# Side-chain replacements in a nanobody against a DUF222 domain protein

A tryptophan sits on one strand of the target site, and around it lie an isoleucine, a methionine and a scattering of acidic and basic side chains. The target is a DUF222 domain-containing protein from Streptosporangiales, possibly a single domain of it, and the binder is a nanobody. All structures and outcomes here are computed, and none has been tested by experiment.

Target sequence: MTYAELHALVEAADQNARRVVAQAALLLDLRGRQLSALRNTYPAWDIGHQGDPSGVLWWIAELRQPVTPELVAAGVSRMIRREDAIALAATLAWQTALLHTVRPVL

Starting nanobody: QVQLQESGGGSVQAGGSLRLSCVASGSTDNILMMDWYRQAPGKQRELVAGIESNGSPEYGDFVKGRFTISRDNAKNTVYLQMDSLKPEDTAVYYCAAISNDRRNIFKQYWGHGTQVTVSS

Folding the sequences together gives this model.
Amino acid sequence: MTYAELHALVEAADQNARRVVAQAALLLDLRGRQLSALRNTYPAWDIGHQGDPSGVLWWIAELRQPVTPELVAAGVSRMIRREDAIALAATLAWQTALLHTVRPVL
Amino acid sequence: QVQLQESGGGSVQAGGSLRLSCVASGSTDNILMMDWYRQAPGKQRELVAGIESNGSPEYGDFVKGRFTISRDNAKNTVYLQMDSLKPEDTAVYYCAAISNDRRNIFKQYWGHGTQVTVSS
Repeated sequence: MTYAELHALVEAADQNARRVVAQAALLLDLRGRQLSALRNTYPAWDIGHQGDPSGVLWWIAELRQPVTPELVAAGVSRMIRREDAIALAATLAWQTALLHTVRPVL
Repeated sequence: QVQLQESGGGSVQAGGSLRLSCVASGSTDNILMMDWYRQAPGKQRELVAGIESNGSPEYGDFVKGRFTISRDNAKNTVYLQMDSLKPEDTAVYYCAAISNDRRNIFKQYWGHGTQVTVSS
């Protein structure tokens, strides 16, 4: 192995490390944007996420108001747990529509 | 601050049954979900079952009706009834809880684990 070949291997390893760090930063930024969008779109819910040791990132929503018998009968959940933000958003959209059928905004 | 204490682990023959218990103490009013996880040697920890405060359960795919999660809100206790046990169920079983400690701030708490060993 020549000195030039060793240099190329070191440079390739450095490039890969920078790429991995850049990809991790993009994923963290996406997570933050999704969380902000969910919280702004669905203010009736406390919304967050929590990672588990198996590598699943749980997206969690809890209804800010008490779940009354009328809300239960309409199919409203006190809490929702999903494995991704899009799945949580789909459920929150449907759940929020149910809230309005029982407790009109006005 | 939530503390979780598991009990009920032990050794059984294949086909046998065990019942695990997890008692929650501390600031338990904000607990939304209590879960059982397991970790076999050399494997990642995996969800076995979870139960909401209202009693709604969920199960991992490998459970296939063999395990039943339940809770007693008055005692802040969650149970895992494990029936038709197989050697591949041998693992340390961990209790976990998710709470909403402050608005929009969810926390996960863990117990120390209890060993379950299933012999052929």

Numbering is sequential along each chain and follows no antibody scheme. In the starting model, the binder's CDR3 lies across target D46, I47, G48 and I60, while its D35 and E58 form salt bridges with target R81. Framework residues meet target D52, P53 and the tryptophan, W58. Each round modifies the current lead, initially this starting design, and is judged against it.

## Round 1: L32Y, I98S and N100L

After L32Y, I98S and N100L, the binder is predicted to show a large loss in affinity. In the lead, L32 of CDR1 rests against target E62, while in CDR3, I98 covers target I60 and N100 hydrogen-bonds to target D46 and E62. Serine offers less hydrophobic surface, and leucine cannot form those side-chain bonds. The variant has no reliable placement, however, so these explanations remain conjecture.

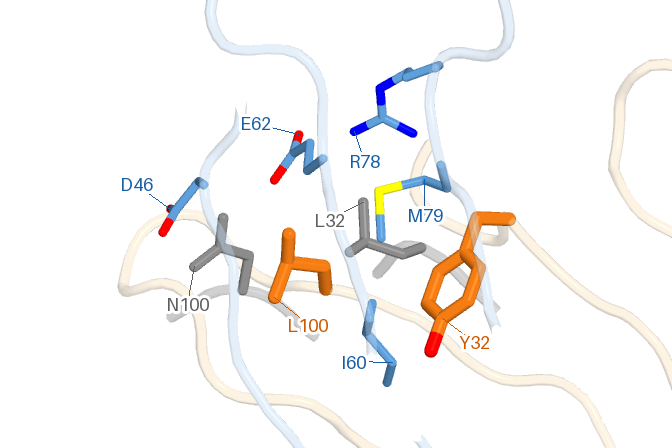
L32Y and N100L near target D46, I60 and E62, with old side chains gray, new ones orange and target residues blue. Only one of the repeated predictions is pictured each time, with dashes for its possible hydrogen bonds; a bond that most other predictions lack is treated as absent in the text.

## Round 2: M33Q, S53D and F106L

Predicted affinity following M33Q, S53D and F106L decreases sharply. M33 of CDR1 originally lies against target R81, and S53 of CDR2 grazes target R78. F106 of CDR3 spreads over target D46, I47, G48 and I60, a surface that leucine may be too small to cover. No dependable complex emerges to distinguish the three effects.

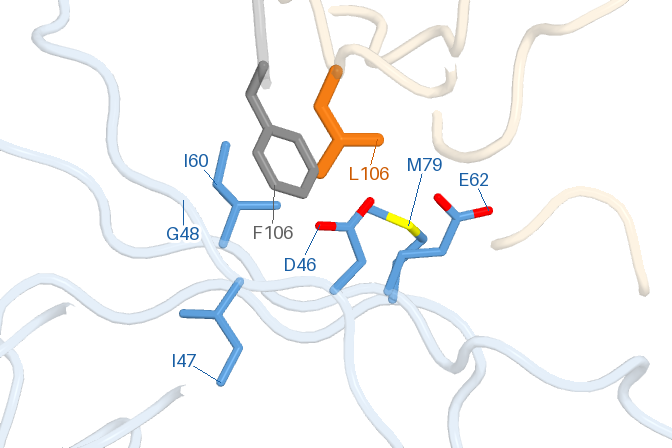
F106L beside target D46, I47, G48 and I60.

## Round 3: E52Y and F106Y

E52Y and F106Y leave the nanobody a much weaker binder in the prediction. E52 of CDR2 contacts target M79 in the lead, and tyrosine adds considerable bulk there. At binder position 106, the added hydroxyl may lack room or a polar partner. The binding mode becomes uncertain, and either replacement could be responsible.

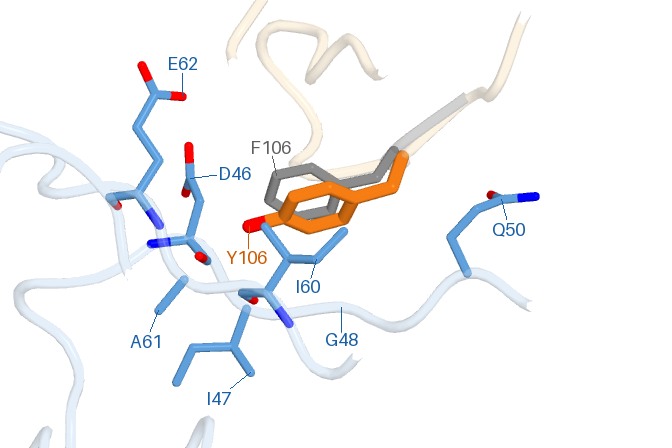
F106Y laid onto the lead's pose, near target I47, G48, I60 and E62.

## Round 4: L32Y and N104W

If L32Y and N104W are introduced, binding is expected to weaken greatly. N104 of CDR3 hydrogen-bonds through its backbone to target R39 and also bonds to the backbone of target I47, a close fit that may not admit tryptophan. L32Y again alters the residue next to target E62, and the model again cannot settle on a placement.

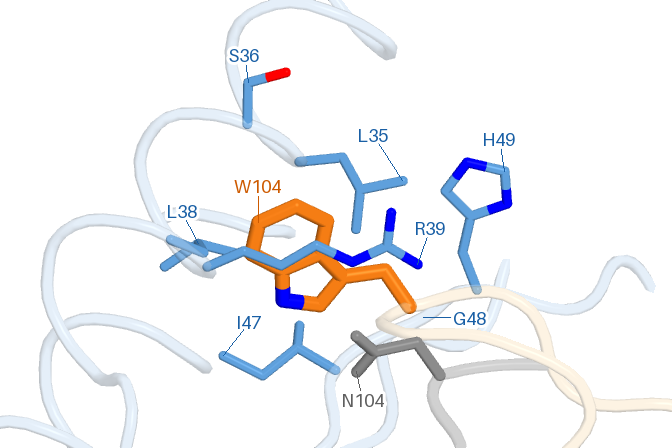
N104W laid onto the lead's pose, near target L38, R39 and I47.

## Round 5: N104T and K107H

With N104T and K107H in place, the binder is predicted to underperform the current lead by a wide margin. In CDR3, T104 loses the hydrogen bonds to target R39 and I47 and only skims that region, while binder F106 loses contact with target D46. H107 is as remote from target Q50 as the lysine was. The lost anchoring at position 104 is therefore the likelier cause.

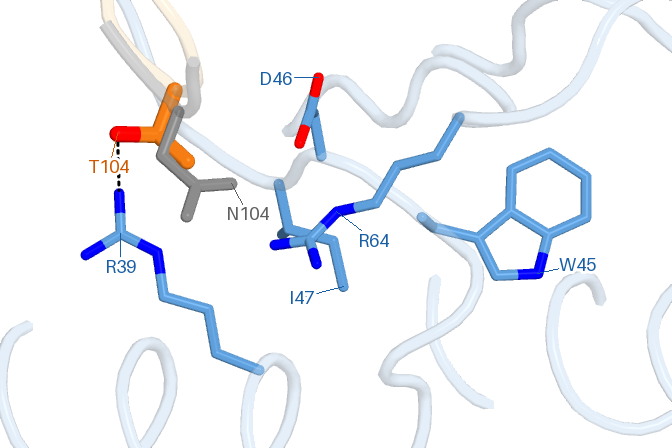
N104T near target R39, D46 and I47.

## Round 6: S53T, N54D and N100R

S53T, N54D and N100R seem to enhance predicted affinity, and this variant becomes the current lead. R100 exchanges the asparagine's hydrogen bonds to target D46 and E62 for packing and a salt bridge with E62. A long, positive side chain plausibly suits this acidic patch. Binder Q108 also gains a hydrogen bond to target Q50. T53 and D54 in CDR2 make no persistent contact, which points toward R100 without isolating its effect.

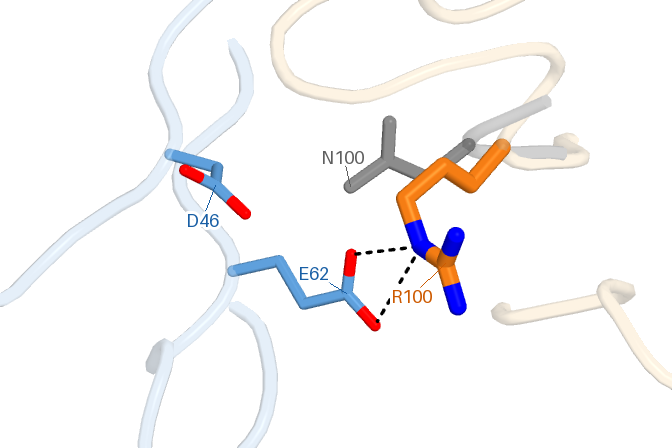
N100R beside target D46 and E62.

## Round 7: K107D and Q108F

After K107D and Q108F, the binder shows a computed loss in affinity. In CDR3, F108 gives up the hydrogen bond to target Q50 but lies along target Q50 through P53 and against W58. D107 reverses a charge while remaining peripheral. Elsewhere, binder I98 loses target I60, and binder F106 loses target D46. These losses may outweigh the ring's new contacts, though the two replacements cannot be separated here.

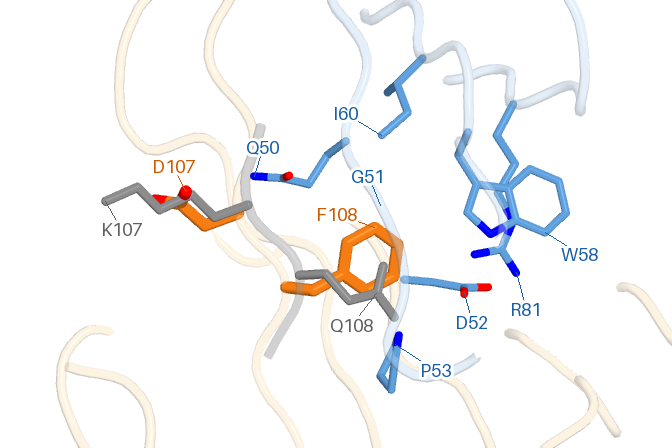
Q108F and K107D near target Q50, D52, P53 and W58.

## Round 8: I98L

Modelled affinity following I98L decreases steeply. I98 of CDR3 fits against target W58, I60 and R81, whereas leucine keeps I60, adds M79 and loses the others. Binder F106 also loses target D46 and E62, although binder R100 gains a salt bridge with D46. Both side chains are hydrophobic and equal in size, so in this pose the position of the branch appears to matter.

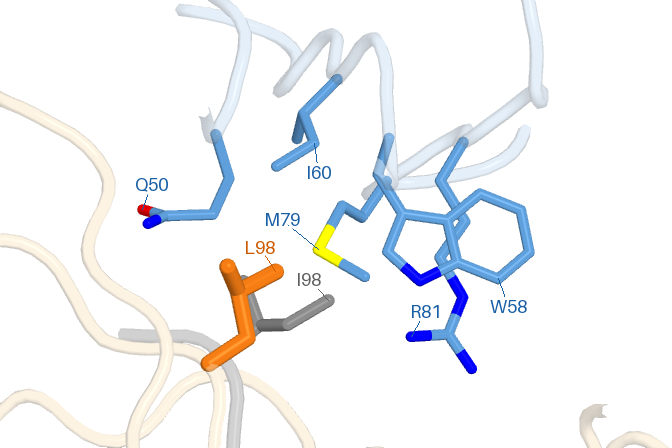
I98L among target W58, I60, M79 and R81.

## Round 9: M33S and E52S

M33S and E52S leave the nanobody a stronger predicted binder, and both are carried forward. In CDR1, S33 hydrogen-bonds to target R81, replacing methionine's packing against M79 and R81. In CDR2, S52 makes only glancing contact with target R78 and M79.

The pose shifts: binder D35 now packs against target R81, and framework Y37 and Q44 against target W58 and V56, while binder R103 loses its salt bridge with target D46. Smaller side chains may let the binder settle differently, but neither serine can be credited alone.

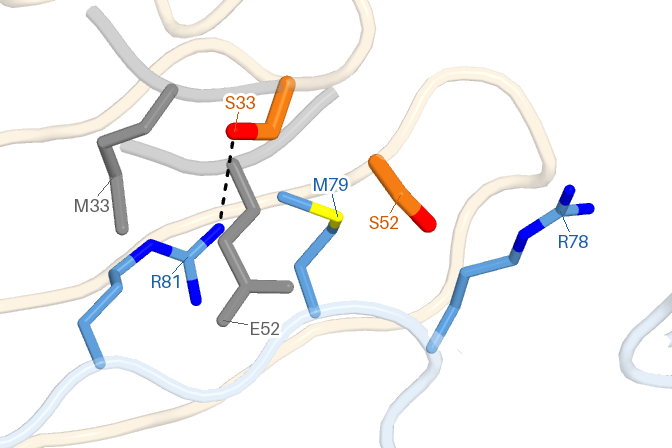
M33S and E52S near target R78, M79 and R81.

## Round 10: D54K and F106W

If D54K and F106W are introduced, binding is predicted to weaken markedly. In the current lead, D54 of CDR2 now forms a salt bridge with target R78. Lysine loses it and contacts target V67 instead. W106 preserves the phenylalanine's contacts and adds a hydrogen bond to target E62. Charge reversal beside an arginine is the more evident liability, although the larger ring may also carry a cost.

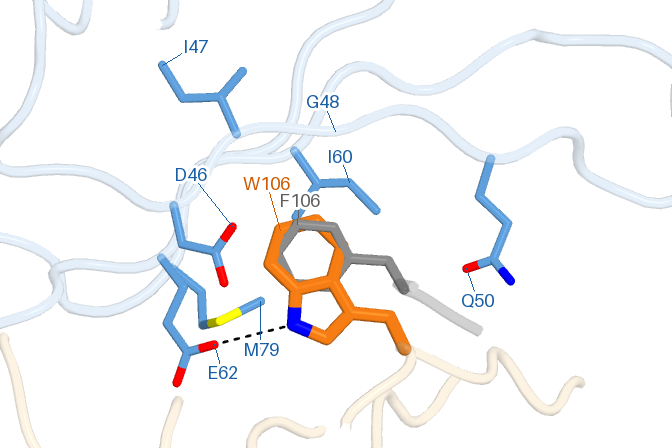
F106W beside target D46, G48, Q50, I60 and E62.

## Round 11: S56T, P57L and F106L

With S56T, P57L and F106L in place, the modelled binder falls far short of the current lead. In CDR2, T56 keeps a hydrogen bond to the backbone of target R78 but loses that to V76, and L57 loses a backbone bond to target S77. L106 retains only target I60, giving up D46 through G48, E62 and a backbone bond to Q50. Both loops appear to loosen.

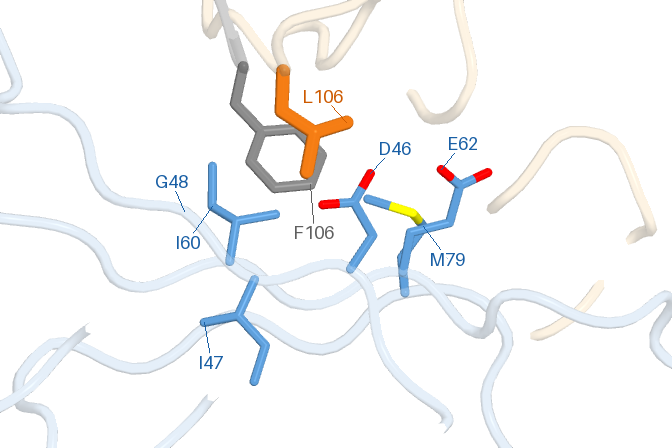
F106L near target D46, G48, I60 and E62.

## Round 12: D35E and F106Y

D35E and F106Y seem to diminish predicted affinity severely. D35 of CDR1 forms a salt bridge with target R81; glutamate keeps the charge but may overshoot the required distance. Tyrosine again adds a hydroxyl to the ring beside target I60. The complex is too uncertain to show which matters.

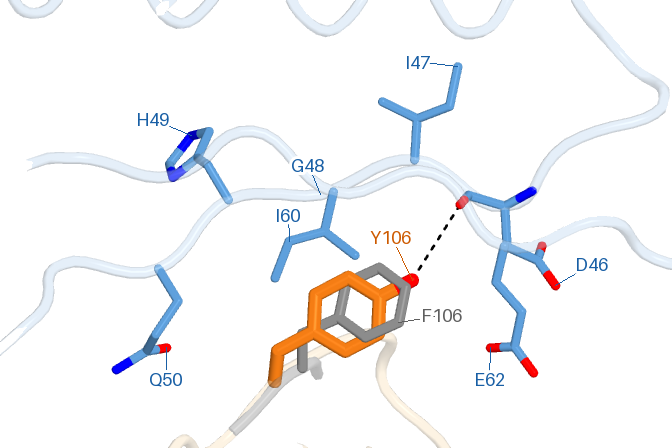
F106Y near target G48, Q50, I60 and E62.

## Round 13: Q108F

After Q108F, the binder shows a predicted gain in affinity and becomes the current lead. The ring keeps glutamine's contacts with target Q50 and I60 and adds W58, a natural partner for an aromatic side chain. Framework Q44 gains hydrogen bonds to the backbone of target S54 and G55, while binder I98 loses target I60. The contrast with round 7 may reflect the absence of K107D, the intervening shift in pose, or both.

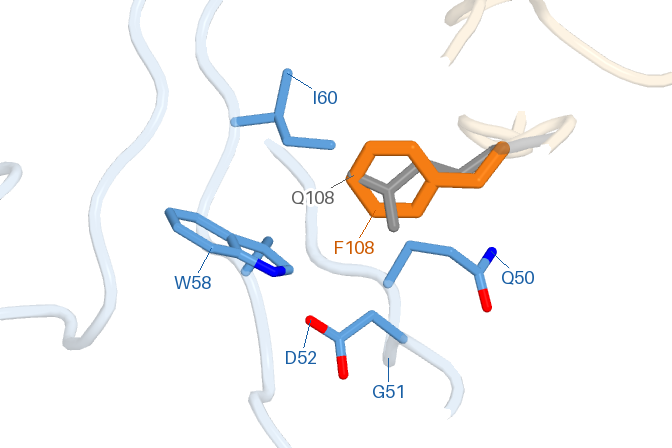
Q108F beside target Q50, W58 and I60.

## Round 14: D54W, F106I and K107Y

Computed affinity following D54W, F106I and K107Y decreases greatly. W54 still lies against target R78 but cannot form the salt bridge. I106, like leucine earlier, reaches only target I60. Y107 adds contact with target Q50, which apparently does not compensate for the lost charge pairing and ring coverage.

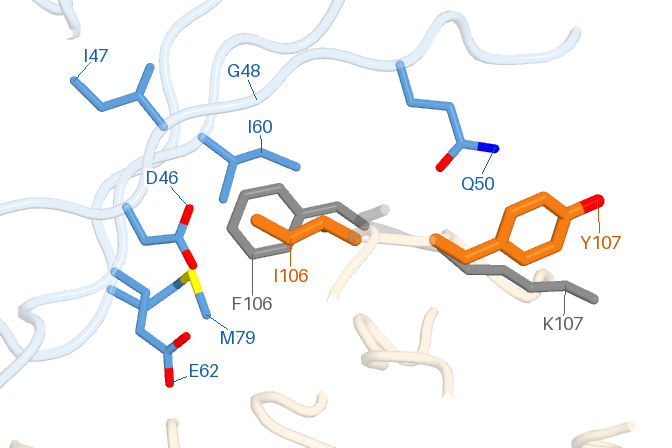
F106I and K107Y near target G48, Q50 and I60.

## Round 15: S33P and F106V

S33P and F106V leave a far weaker binder according to the model. Proline removes the hydroxyl available to target R81 and constrains the CDR1 backbone, while valine is much smaller than the ring spanning target G48 and I60. Both are plausible penalties, but the variant yields no trustworthy geometry to confirm them.

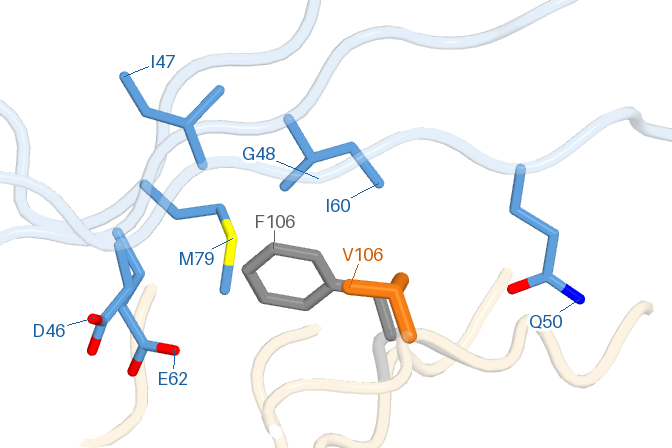
F106V near target D46, G48, I60 and E62.

## Round 16: S56N, I98L and D101E

If S56N, I98L and D101E are introduced, predicted binding stays about the same, and the current lead is kept. N56 loses the hydrogen bonds to the backbone of target V76 and R78. L98 moves from target M79 and R81 to I60, and position 101 in CDR3 has no lasting contact before or after.

The pose shifts, bringing binder D29 and L32 onto target R78, while binder S33 loses its bond to target R81. New contacts may offset the losses, and the cost of I98L in round 8 appears to depend on context.

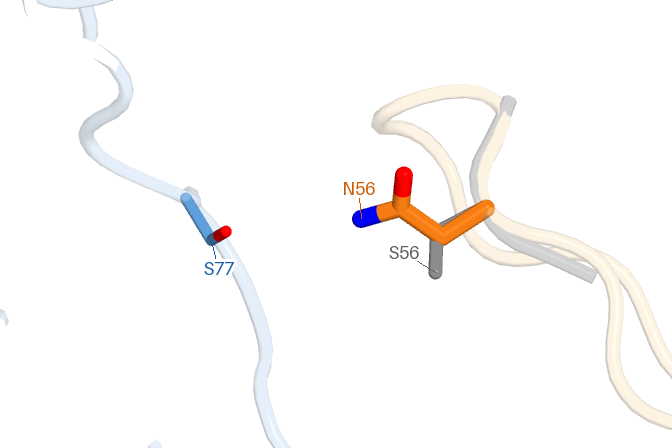
S56N near target S77, with the lead laid onto the variant's pose.

## Round 17: L32I and D35V

With L32I and D35V in place, the binder is expected to underperform the current lead substantially. In CDR1, isoleucine reshapes the side chain that touches target E62 and M79, and valine removes the charge that pairs with target R81. The missing salt bridge is the stronger suspect, though the variant cannot be positioned reliably.

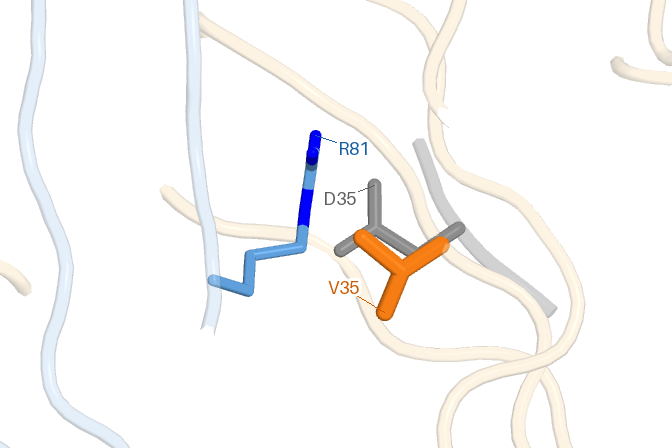
D35V laid onto the lead's pose, beside target R81.

## Round 18: S33Y, D35N and F106W

S33Y, D35N and F106W seem to diminish modelled affinity heavily. Next to target R81, tyrosine replaces a small hydrogen-bonding residue and asparagine neutralizes an acid, while tryptophan enlarges the ring over target I60. Crowding and lost charge pairing could both contribute, but no credible arrangement is found.

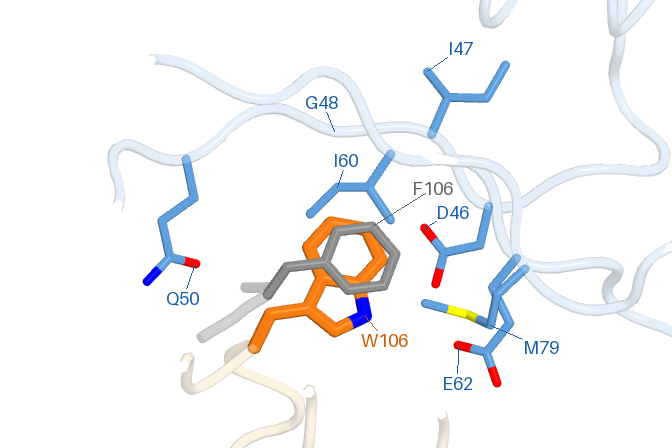
F106W near target G48, Q50, I60 and E62.

## What the target wants from a binder

The best design is the lead from round 13, carrying M33S, E52S, S53T, N54D, N100R and Q108F. Its interface is modelled with confidence, and its predicted binding is far better than that of the start.

Final nanobody: QVQLQESGGGSVQAGGSLRLSCVASGSTDNILSMDWYRQAPGKQRELVAGISTDGSPEYGDFVKGRFTISRDNAKNTVYLQMDSLKPEDTAVYYCAAISRDRRNIFKFYWGHGTQVTVSS

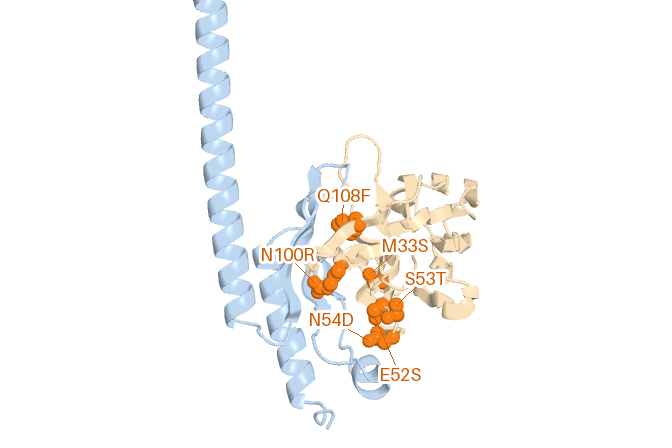
The final complex, with the target pale blue, the binder pale orange and side chains that differ from the start as orange spheres.

The predictions favor complementary charges across the site. Binder D35 and E58 pair with target R81, E58 also with R82, and D54 with R78, while binder R100 pairs with target D46 and E62. They favor small polar residues at binder positions 33 and 52, tested as a pair, and the lead uses S56 and P57 to bond with the target backbone from V76 to R78.

On the target's strands, the predictions favor phenylalanine at binder position 106, over G48 and I60, and at 108, against W58. Isoleucine is the safer choice at binder position 98, and framework Y37, Q44, R45, L47 and W110 cover the target surface between D52 and W58.

The changes to avoid are replacing binder F106, altering D35, removing the negative charge of D54, and disturbing L32 or N104. Each appears only in variants with large predicted losses, although always alongside other replacements, so their individual costs remain inferred.